# Side-chain replacements in a nanobody against an Actinomycetes ATPase

The nanobody covers a surface of an Actinomycetes ATPase where short strands lie beside helices. The strands present a tryptophan flanked by isoleucine and proline, and a neighbouring helix carries both acidic and basic side chains.

Target sequence: MGTVVVIGDPGRVQGYALAGATIWPATDAETVRRAWSALDARTALVILTEAAAGSLTAEQRDGGPLTVVMPE

Starting nanobody: QVQLVESGGGLVQAGGSLRLSCTASGRTSSLYFVAWFRQAPGKEREFLATVYLDDGKTYYMDSVKGRFTISRDKGKNTVYLQMDSLKPEDTAVYYCTALDLGSGNKQYWGQGTQVTVSS

Structure prediction before any mutation:
Amino acid sequence: MGTVVVIGDPGRVQGYALAGATIWPATDAETVRRAWSALDARTALVILTEAAAGSLTAEQRDGGPLTVVMPE
Amino acid sequence: QVQLVESGGGLVQAGGSLRLSCTASGRTSSLYFVAWFRQAPGKEREFLATVYLDDGKTYYMDSVKGRFTISRDKGKNTVYLQMDSLKPEDTAVYYCTALDLGSGNKQYWGQGTQVTVSS
């Protein structure tokens, strides 16, 4: 089963919170990269805040699961 | 399986303090972080603080920095949220959650404990 993971400031994901989604609070670059590196192959979708997306390189995002950046 | 139980909620006057506990039971050895959230009636769930169980690092929402402190005991089965300088706006159900990396990012939630701050 694939999982949906939301990474970033949970206050910014208010309209995108999903029942059953994994909520990974990450309020700075260190915690974002920590969450990213801990994702496993069963992750079907990652939802990032814009701030969280800015903590990752394009190469990191391209090499990982399907990723969506939420609008501000 | 992991079960989380919150305790320590109650009624407190503004300016007062409460200490919440989140006790984990079951197969707890691969839990990666514990976090506290709260939800006031009619509002969305709000993140408060996280502690990572591997190195003890903590992260806080700006709105609670300096008033709330997340910590854990030596056994690593209980995480605390010390809440000081409480305001009526802190009235909510407080939930703990834990992420288990050993189960493919399975996330567990407690049933919540009510905190009511009177003016």

Residues are numbered sequentially along each chain, without an antibody numbering scheme. At the start, all three binding loops (CDR1, CDR2 and CDR3) meet the target's Trp24, and the nanobody framework reaches the target's Pro10, Gln14 and Pro25. Every structure and outcome here is a computed prediction, untested by experiment. Each mutant is made from the best design so far, called the incumbent, and is compared with it.

Mutant 1. Tyr52→Glu in CDR2 is paired with Ser103→His in CDR3. The tyrosine hydrogen-bonds to the target's Trp24 and rests against its Arg34, while the serine only grazes its Arg42. The pair is predicted to impair binding. The mutant cannot be placed reliably on the target, so its contacts are unknown. Losing the tyrosine's ring and hydrogen bond is a plausible cause, though the histidine may contribute.

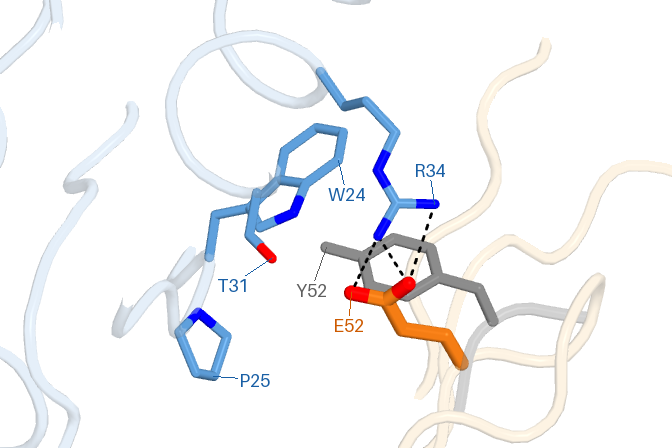
Tyr52→Glu, with the old side chain in gray, the new one in orange, and target residues Trp24, Pro25, Thr31 and Arg34 in blue. Throughout, dashed lines are the polar contacts of just the one model drawn; only those that persist from model to model count as bonds in the text.

Mutant 2. Tyr52→Phe removes the hydroxyl from the ring beside the target's Trp24 and Arg34. Asn105→Asp puts a charge on a CDR3 residue that makes a backbone hydrogen bond to the target's Thr22. Together they are predicted to be deleterious, and no dependable arrangement emerges. Both replacements roughly preserve shape, which suggests that hydrogen bonding or charge is responsible.

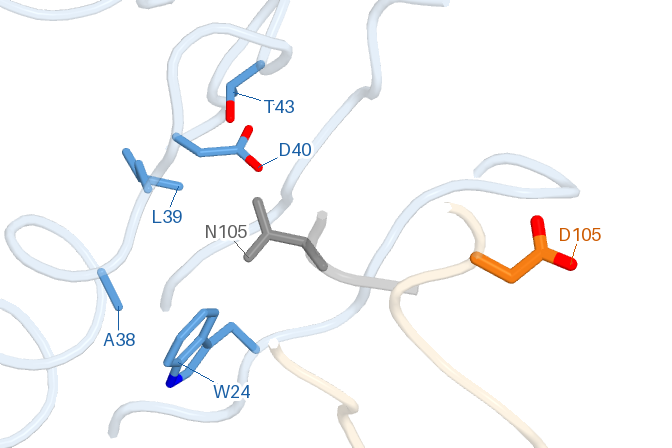
Asn105→Asp, overlaid on the incumbent's pose, with target residues Trp24, Ala38, Leu39, Asp40 and Thr43.

Mutant 3. Phe33→Leu changes a CDR1 ring lying against the target's Trp24 and Pro25, and Ser103→Trp enlarges the residue near its Arg42. This combination is predicted to be damaging. The new contacts are uncertain, but leucine may fit the two target rings less well than a flat aromatic face does. The added tryptophan could also be at fault.

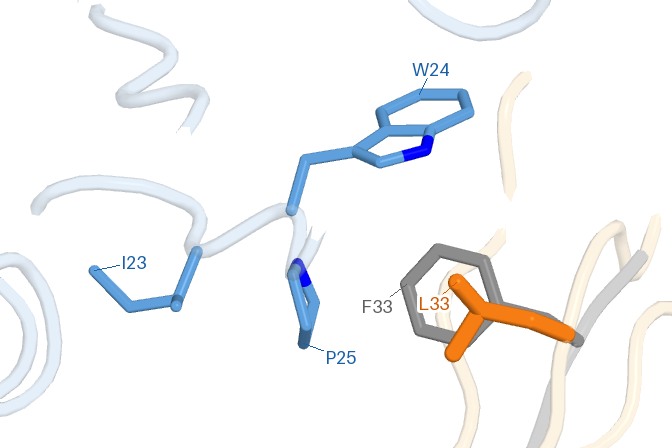
Phe33→Leu beside the target's Ile23, Trp24 and Pro25.

Mutant 4. Tyr32→Thr in CDR1 comes with Ser103→Gly. The tyrosine touches the target's Trp24 and hydrogen-bonds to its Arg34, whereas the serine has only its marginal contact with the target's Arg42. The replacements are predicted to impair binding. The model settles on no clear placement, but threonine is probably too short to span both of the tyrosine's partners.

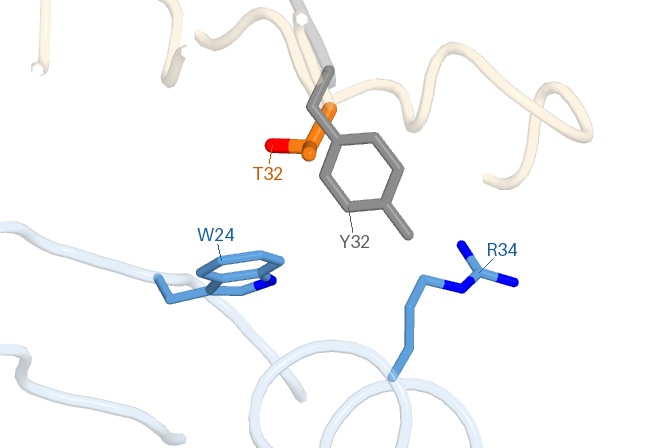
Tyr32→Thr with the target's Trp24 and Arg34.

Mutant 5. Phe33→Val alters the contact with the target's Trp24 and Pro25, and Asn105→Tyr alters the residue whose backbone bonds to its Thr22. The predicted effect is deleterious, with no trustworthy geometry to inspect. A small valine could leave a gap and a bulky tyrosine could crowd the loop, but the two effects cannot be separated.

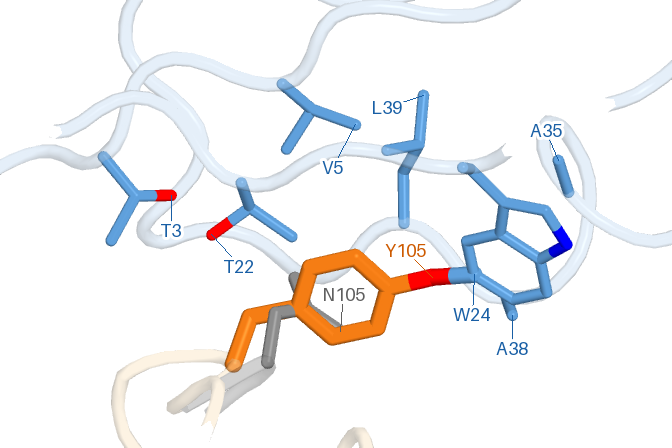
Asn105→Tyr among target residues including Thr3, Val5, Thr22 and Trp24.

Mutant 6. Asp54→Arg reverses the charge of a CDR2 residue that forms a salt bridge with the target's Arg34. This single replacement is predicted to be damaging. Although the resulting complex is uncertain, the likely reason is simple: an attraction between opposite charges gives way to repulsion between two arginines.

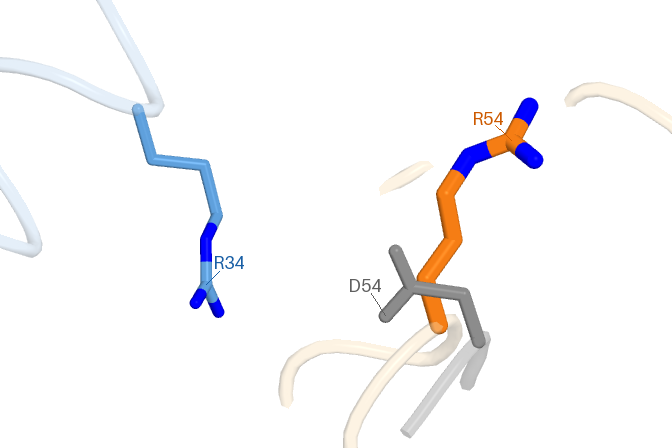
Asp54→Arg and the target's Arg34.

Mutant 7. Leu101→Phe and Ser103→Thr both lie in CDR3, where the leucine leans on the target's Trp24 and the serine skims its Arg42. They are predicted to impair binding, so the starting design remains the incumbent. No contacts can be assigned with confidence. One possibility is that a rigid ring fits poorly in the space that suits leucine.

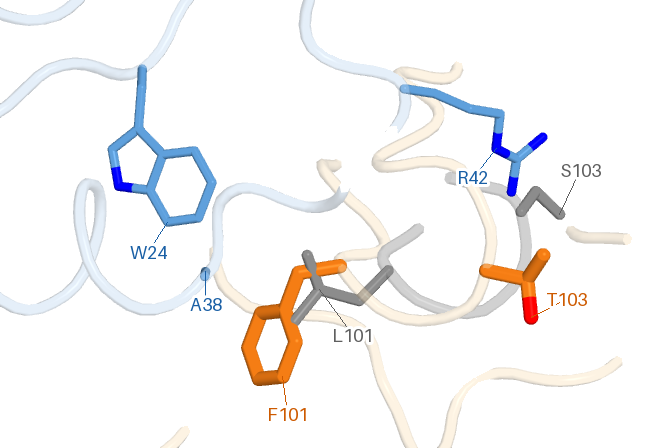
Leu101→Phe and Ser103→Thr with the target's Trp24, Ala38 and Arg42.

Mutant 8. Lys57→Gln and Tyr59→Lys move a positive charge along CDR2. Beforehand, Lys57 forms a salt bridge with the target's Glu30, and Tyr59 lies against its Thr31. The pair is predicted to improve binding greatly, and this mutant becomes the incumbent. Gln57 hydrogen-bonds to the target's Glu30 and Arg34, while Lys59 forms salt bridges with its Asp28 and Glu30. In CDR3, Gly102 also gains a backbone hydrogen bond to the target's Arg42. The charge pattern seems better matched: an amide can donate a hydrogen bond to glutamate and accept one from arginine, and the relocated lysine faces an acidic patch. Neither replacement can be credited alone.

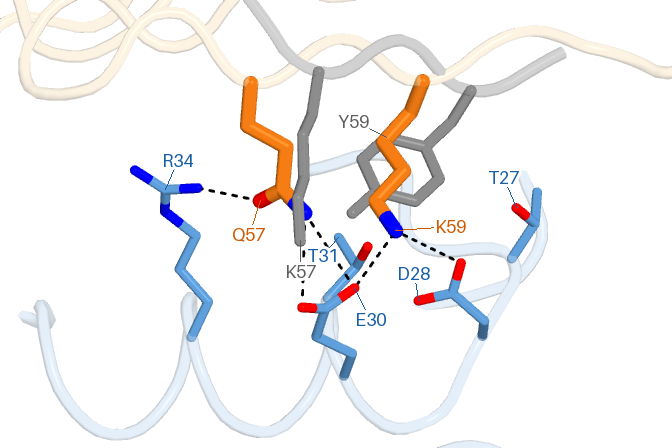
Lys57→Gln and Tyr59→Lys with the target's Thr27, Asp28, Glu30, Thr31 and Arg34.

Mutant 9. Tyr52→Trp and Gly102→Trp introduce two large rings. In the new incumbent, Tyr52 hydrogen-bonds to the target's Trp24 and nestles against both it and Arg34, while the Gly102 backbone bonds to the target's Arg42. The mutant is predicted to be strongly deleterious. Trp52 keeps the packing but lacks the hydrogen bond, and Trp102 merely brushes the target's Asp40 and Arg42. The nanobody's Phe33 regains contact with the target's Pro25, but Tyr32 loses its bond to Arg34. Extra bulk apparently fails to repay the lost polar contacts.

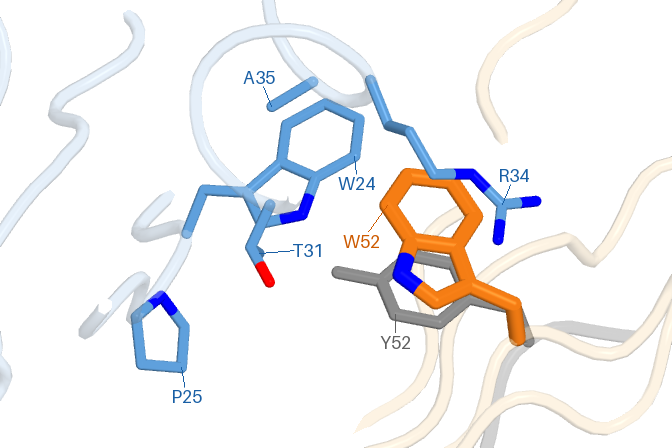
Tyr52→Trp amid the target's Trp24, Pro25, Thr31, Arg34 and Ala35.

Mutant 10. Tyr32→Ile is combined with Gly104→Tyr in CDR3. Tyr32 contacts the target's Trp24 and Ala38 and hydrogen-bonds to its Arg34, and the glycine backbone bonds to its Thr3. Binding is predicted to be severely impaired. Ile32 retains only Trp24, and Tyr104 finds no lasting partner. Elsewhere the nanobody gains contacts with the target's Gln14 and Thr22, but loses those from Phe37 to the target's Pro25 and from Gly102 to its Arg42. Lost hydrogen bonds in either loop could explain the result.

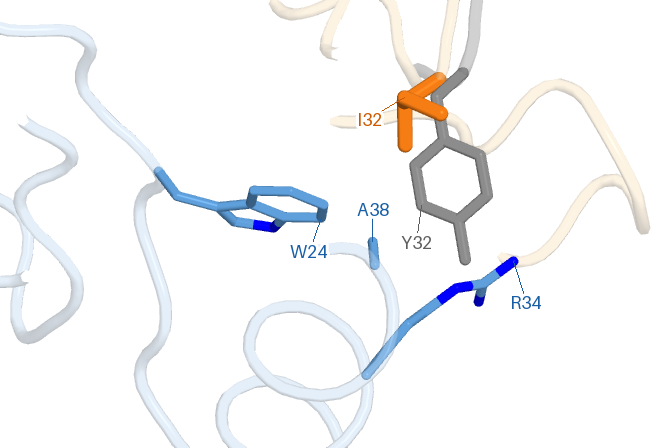
Tyr32→Ile beside the target's Trp24, Arg34 and Ala38.

Mutant 11. Tyr52→Val alone exchanges the ring that engages the target's Trp24 and Arg34 for a short, branched side chain. It is predicted to be highly damaging, and the nanobody's position becomes uncertain. Valine presumably lacks the reach to fill this site, and its side chain cannot form a hydrogen bond.

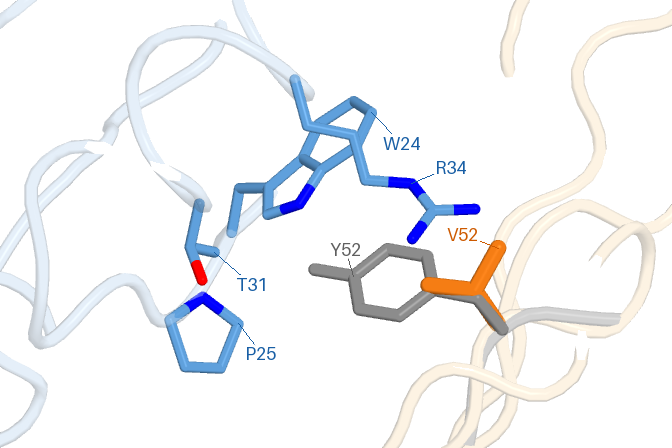
Tyr52→Val, overlaid on the incumbent's pose, with the target's Trp24, Pro25, Thr31 and Arg34.

Mutant 12. Ser103→Gly removes the CDR3 side chain that lightly touches the target's Arg42. The replacement is predicted to be beneficial, and it joins Gln57 and Lys59 in the incumbent. Gly103 makes no persistent target contact, so the contacts do not explain the gain. Glycine may let the loop adopt a more comfortable backbone shape. In hindsight, Tyr32→Thr is the likelier culprit in mutant 4.

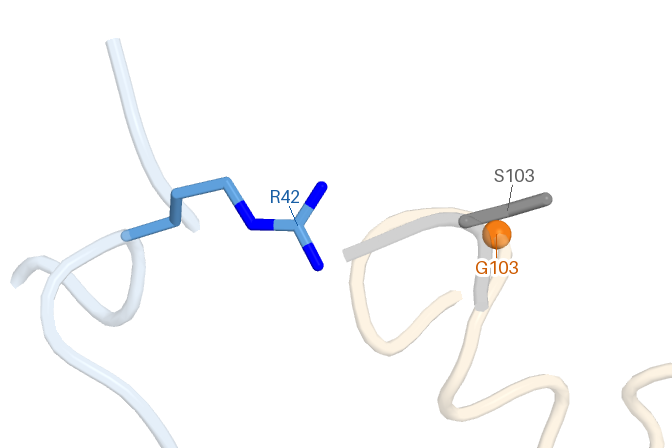
Ser103→Gly near the target's Arg42.

Mutant 13. Tyr52→Gly deletes the side chain engaging the target's Trp24 and Arg34, and Asn105→Asp accompanies it. Asn105 now sits against the target's Thr3 and Val5 and hydrogen-bonds to its Thr43, besides making the backbone bond to Thr22. The pair is predicted to be very deleterious and yields no reliable complex. An empty tyrosine site probably costs much, and a charge beside nonpolar Val5 may add to the penalty.

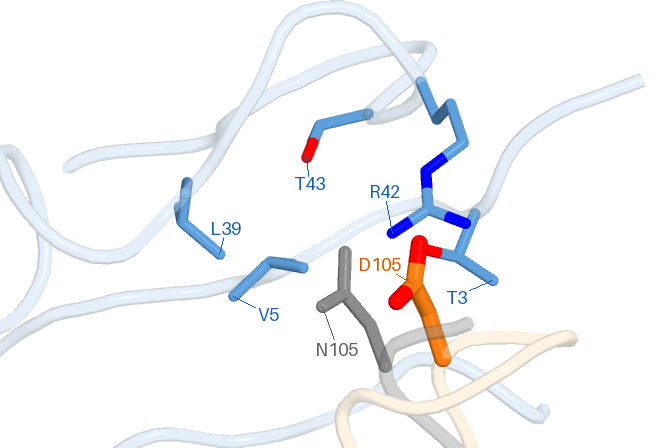
Asn105→Asp, overlaid on the incumbent's pose, with the target's Thr3, Val5, Leu39, Arg42 and Thr43.

Mutant 14. Leu101→Trp enlarges a CDR3 residue that fits against the target's Trp24 and Ala38. This is predicted to impair binding sharply. Trp101 touches Ala38 and hydrogen-bonds to its backbone, but gives up Trp24. The loop gains contacts with the target's Asp40, while nanobody residues Asn105 and Glu44 lose theirs with the target's Val5 and Gln14, respectively. The large ring seems to shift the interface, consistent with the suspicion raised by phenylalanine in mutant 7.

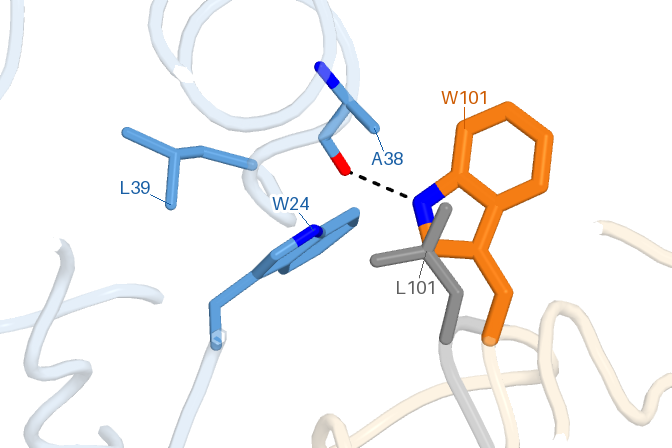
Leu101→Trp with the target's Trp24, Ala38 and Leu39.

Mutant 15. Tyr52→Phe, this time alone, takes just the hydroxyl from the residue that contacts the target's Arg34 and hydrogen-bonds to its Trp24. The change is predicted to be severely damaging. No convincing placement remains, but because the ring is preserved, this is the clearest hint that the hydroxyl and its hydrogen bond matter.

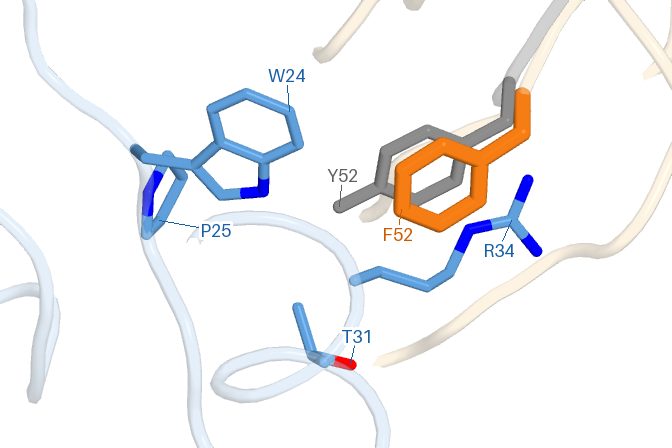
Tyr52→Phe beside the target's Trp24, Pro25, Thr31 and Arg34.

Mutant 16. Gly102→Asn and Asn105→Gly swap two CDR3 residues. Gly102 now only grazes the target's Arg42, while Asn105 contacts its Thr3, Val5, Thr22 and Thr43. The swap is predicted to be roughly neutral, and the incumbent stays. Asn102 remains peripheral, and Gly105 keeps only the backbone bond to Thr22. New contacts may compensate: the nanobody's Leu99 meets Thr22, and its Gly103 and Gly104 make backbone hydrogen bonds to the target's Thr3 and Thr43, respectively.

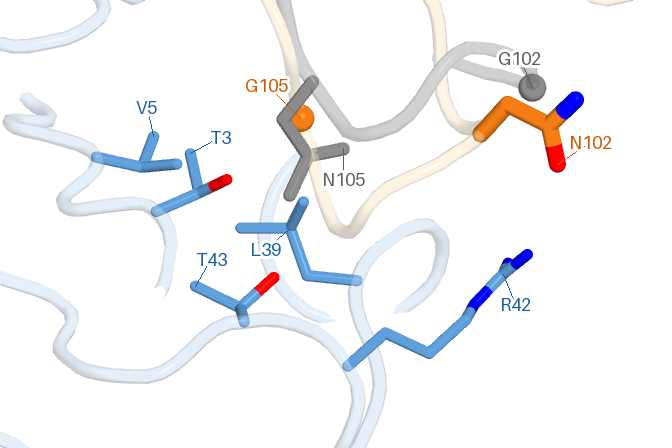
Gly102→Asn and Asn105→Gly with the target's Thr3, Val5, Leu39, Arg42 and Thr43.

Mutant 17. Gln57→Arg places a positive charge where the CDR2 amide hydrogen-bonds to the target's Glu30 and Arg34. The predicted effect is strongly deleterious, and the new contacts are unresolved. Arginine could in principle pair with Glu30, but it cannot accept a hydrogen bond from Arg34 and probably repels it, as the original lysine may also do.

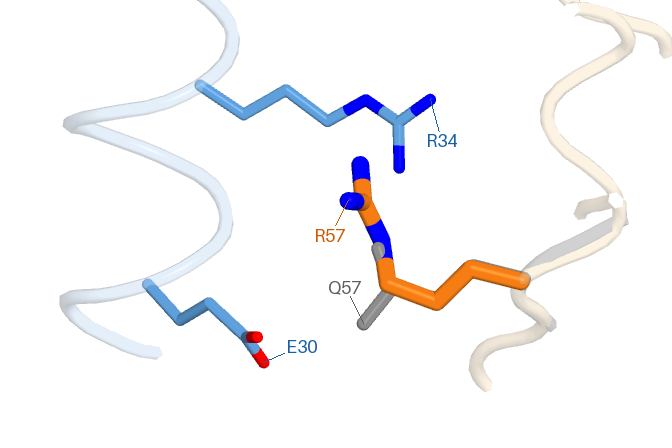
Gln57→Arg, overlaid on the incumbent's pose, with the target's Glu30 and Arg34.

Mutant 18. Phe33→Leu, now by itself, replaces a CDR1 ring that rests on the target's Trp24. It is predicted to impair binding greatly, leaving the docking in doubt. Taken with mutants 3 and 5, this suggests that hydrophobicity alone is insufficient here and that the ring's size or flatness matters.

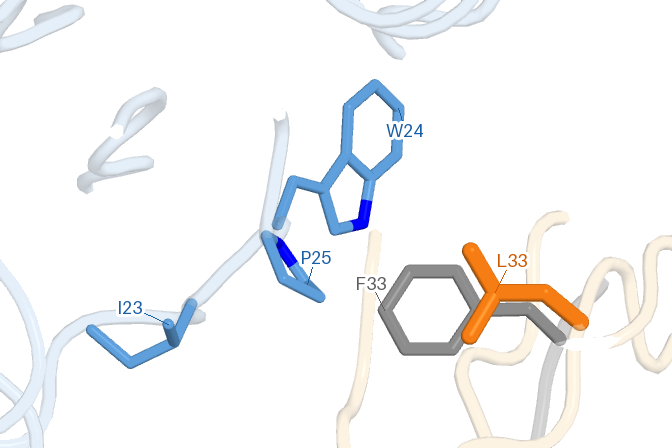
Phe33→Leu with target residues Ile23, Trp24 and Pro25.

Mutant 19. Tyr32→Arg and Tyr52→Trp replace both tyrosines that engage the target's Trp24 and Arg34, the first of which also touches its Ala38. The combination is predicted to be highly damaging, and no credible binding geometry results. Arg32 may repel the target's Arg34, and tryptophan lacks the hydroxyl that position 52 appears to need.

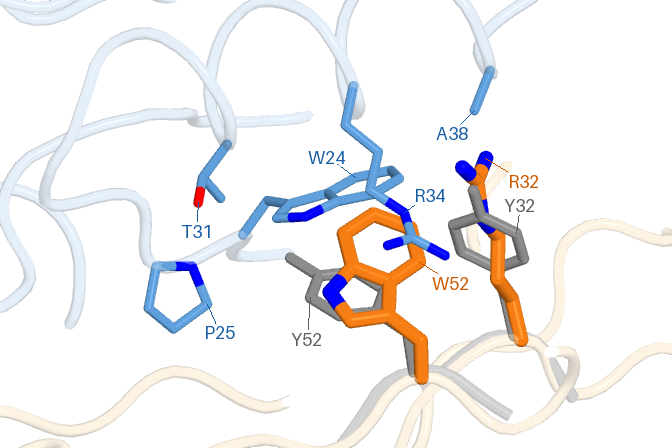
Tyr32→Arg and Tyr52→Trp, overlaid on the incumbent's pose, with target residues including Trp24, Arg34 and Ala38.

The best design overall is mutant 12, which carries Lys57→Gln, Tyr59→Lys and Ser103→Gly. It is predicted to bind far better than the starting nanobody, although confidence in its modelled interface is only moderate.

Final nanobody: QVQLVESGGGLVQAGGSLRLSCTASGRTSSLYFVAWFRQAPGKEREFLATVYLDDGQTKYMDSVKGRFTISRDKGKNTVYLQMDSLKPEDTAVYYCTALDLGGGNKQYWGQGTQVTVSS

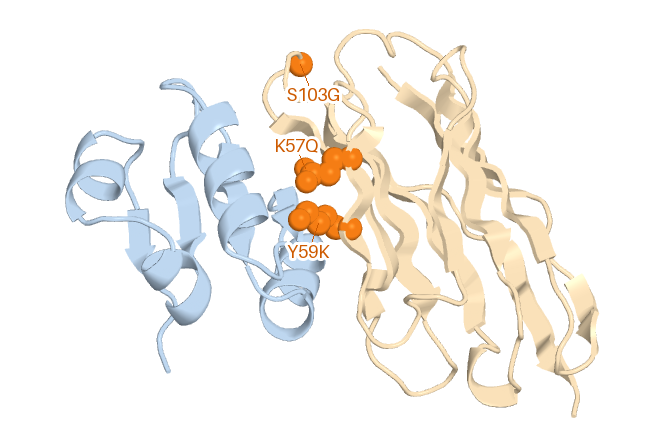
The final complex, with the target in pale blue, the nanobody in pale orange, and side chains that differ from the start as orange spheres.

The predictions favor a binder that surrounds the target's Trp24 and complements its Arg34. On the nanobody, that means tyrosines at 32 and 52 for packing and hydrogen bonding, phenylalanine at 33, a moderately sized leucine at 101 and an acid at 54. The evidence for Tyr32 comes only from paired replacements. Asp55, Leu99, Gln107 and the framework also make modelled contacts, but their preferences are unexplored.

Facing the target's Asp28, Glu30 and Arg34, the predictions favor a neutral amide at nanobody position 57 together with lysine at 59. In CDR3 they favor glycine at 103, and tolerate glycine at 105 when it accompanies asparagine at 102. They weigh against positive charge beside the target's Arg34, large rings at nanobody position 101, and removing either the Phe33 ring or the Tyr52 hydroxyl.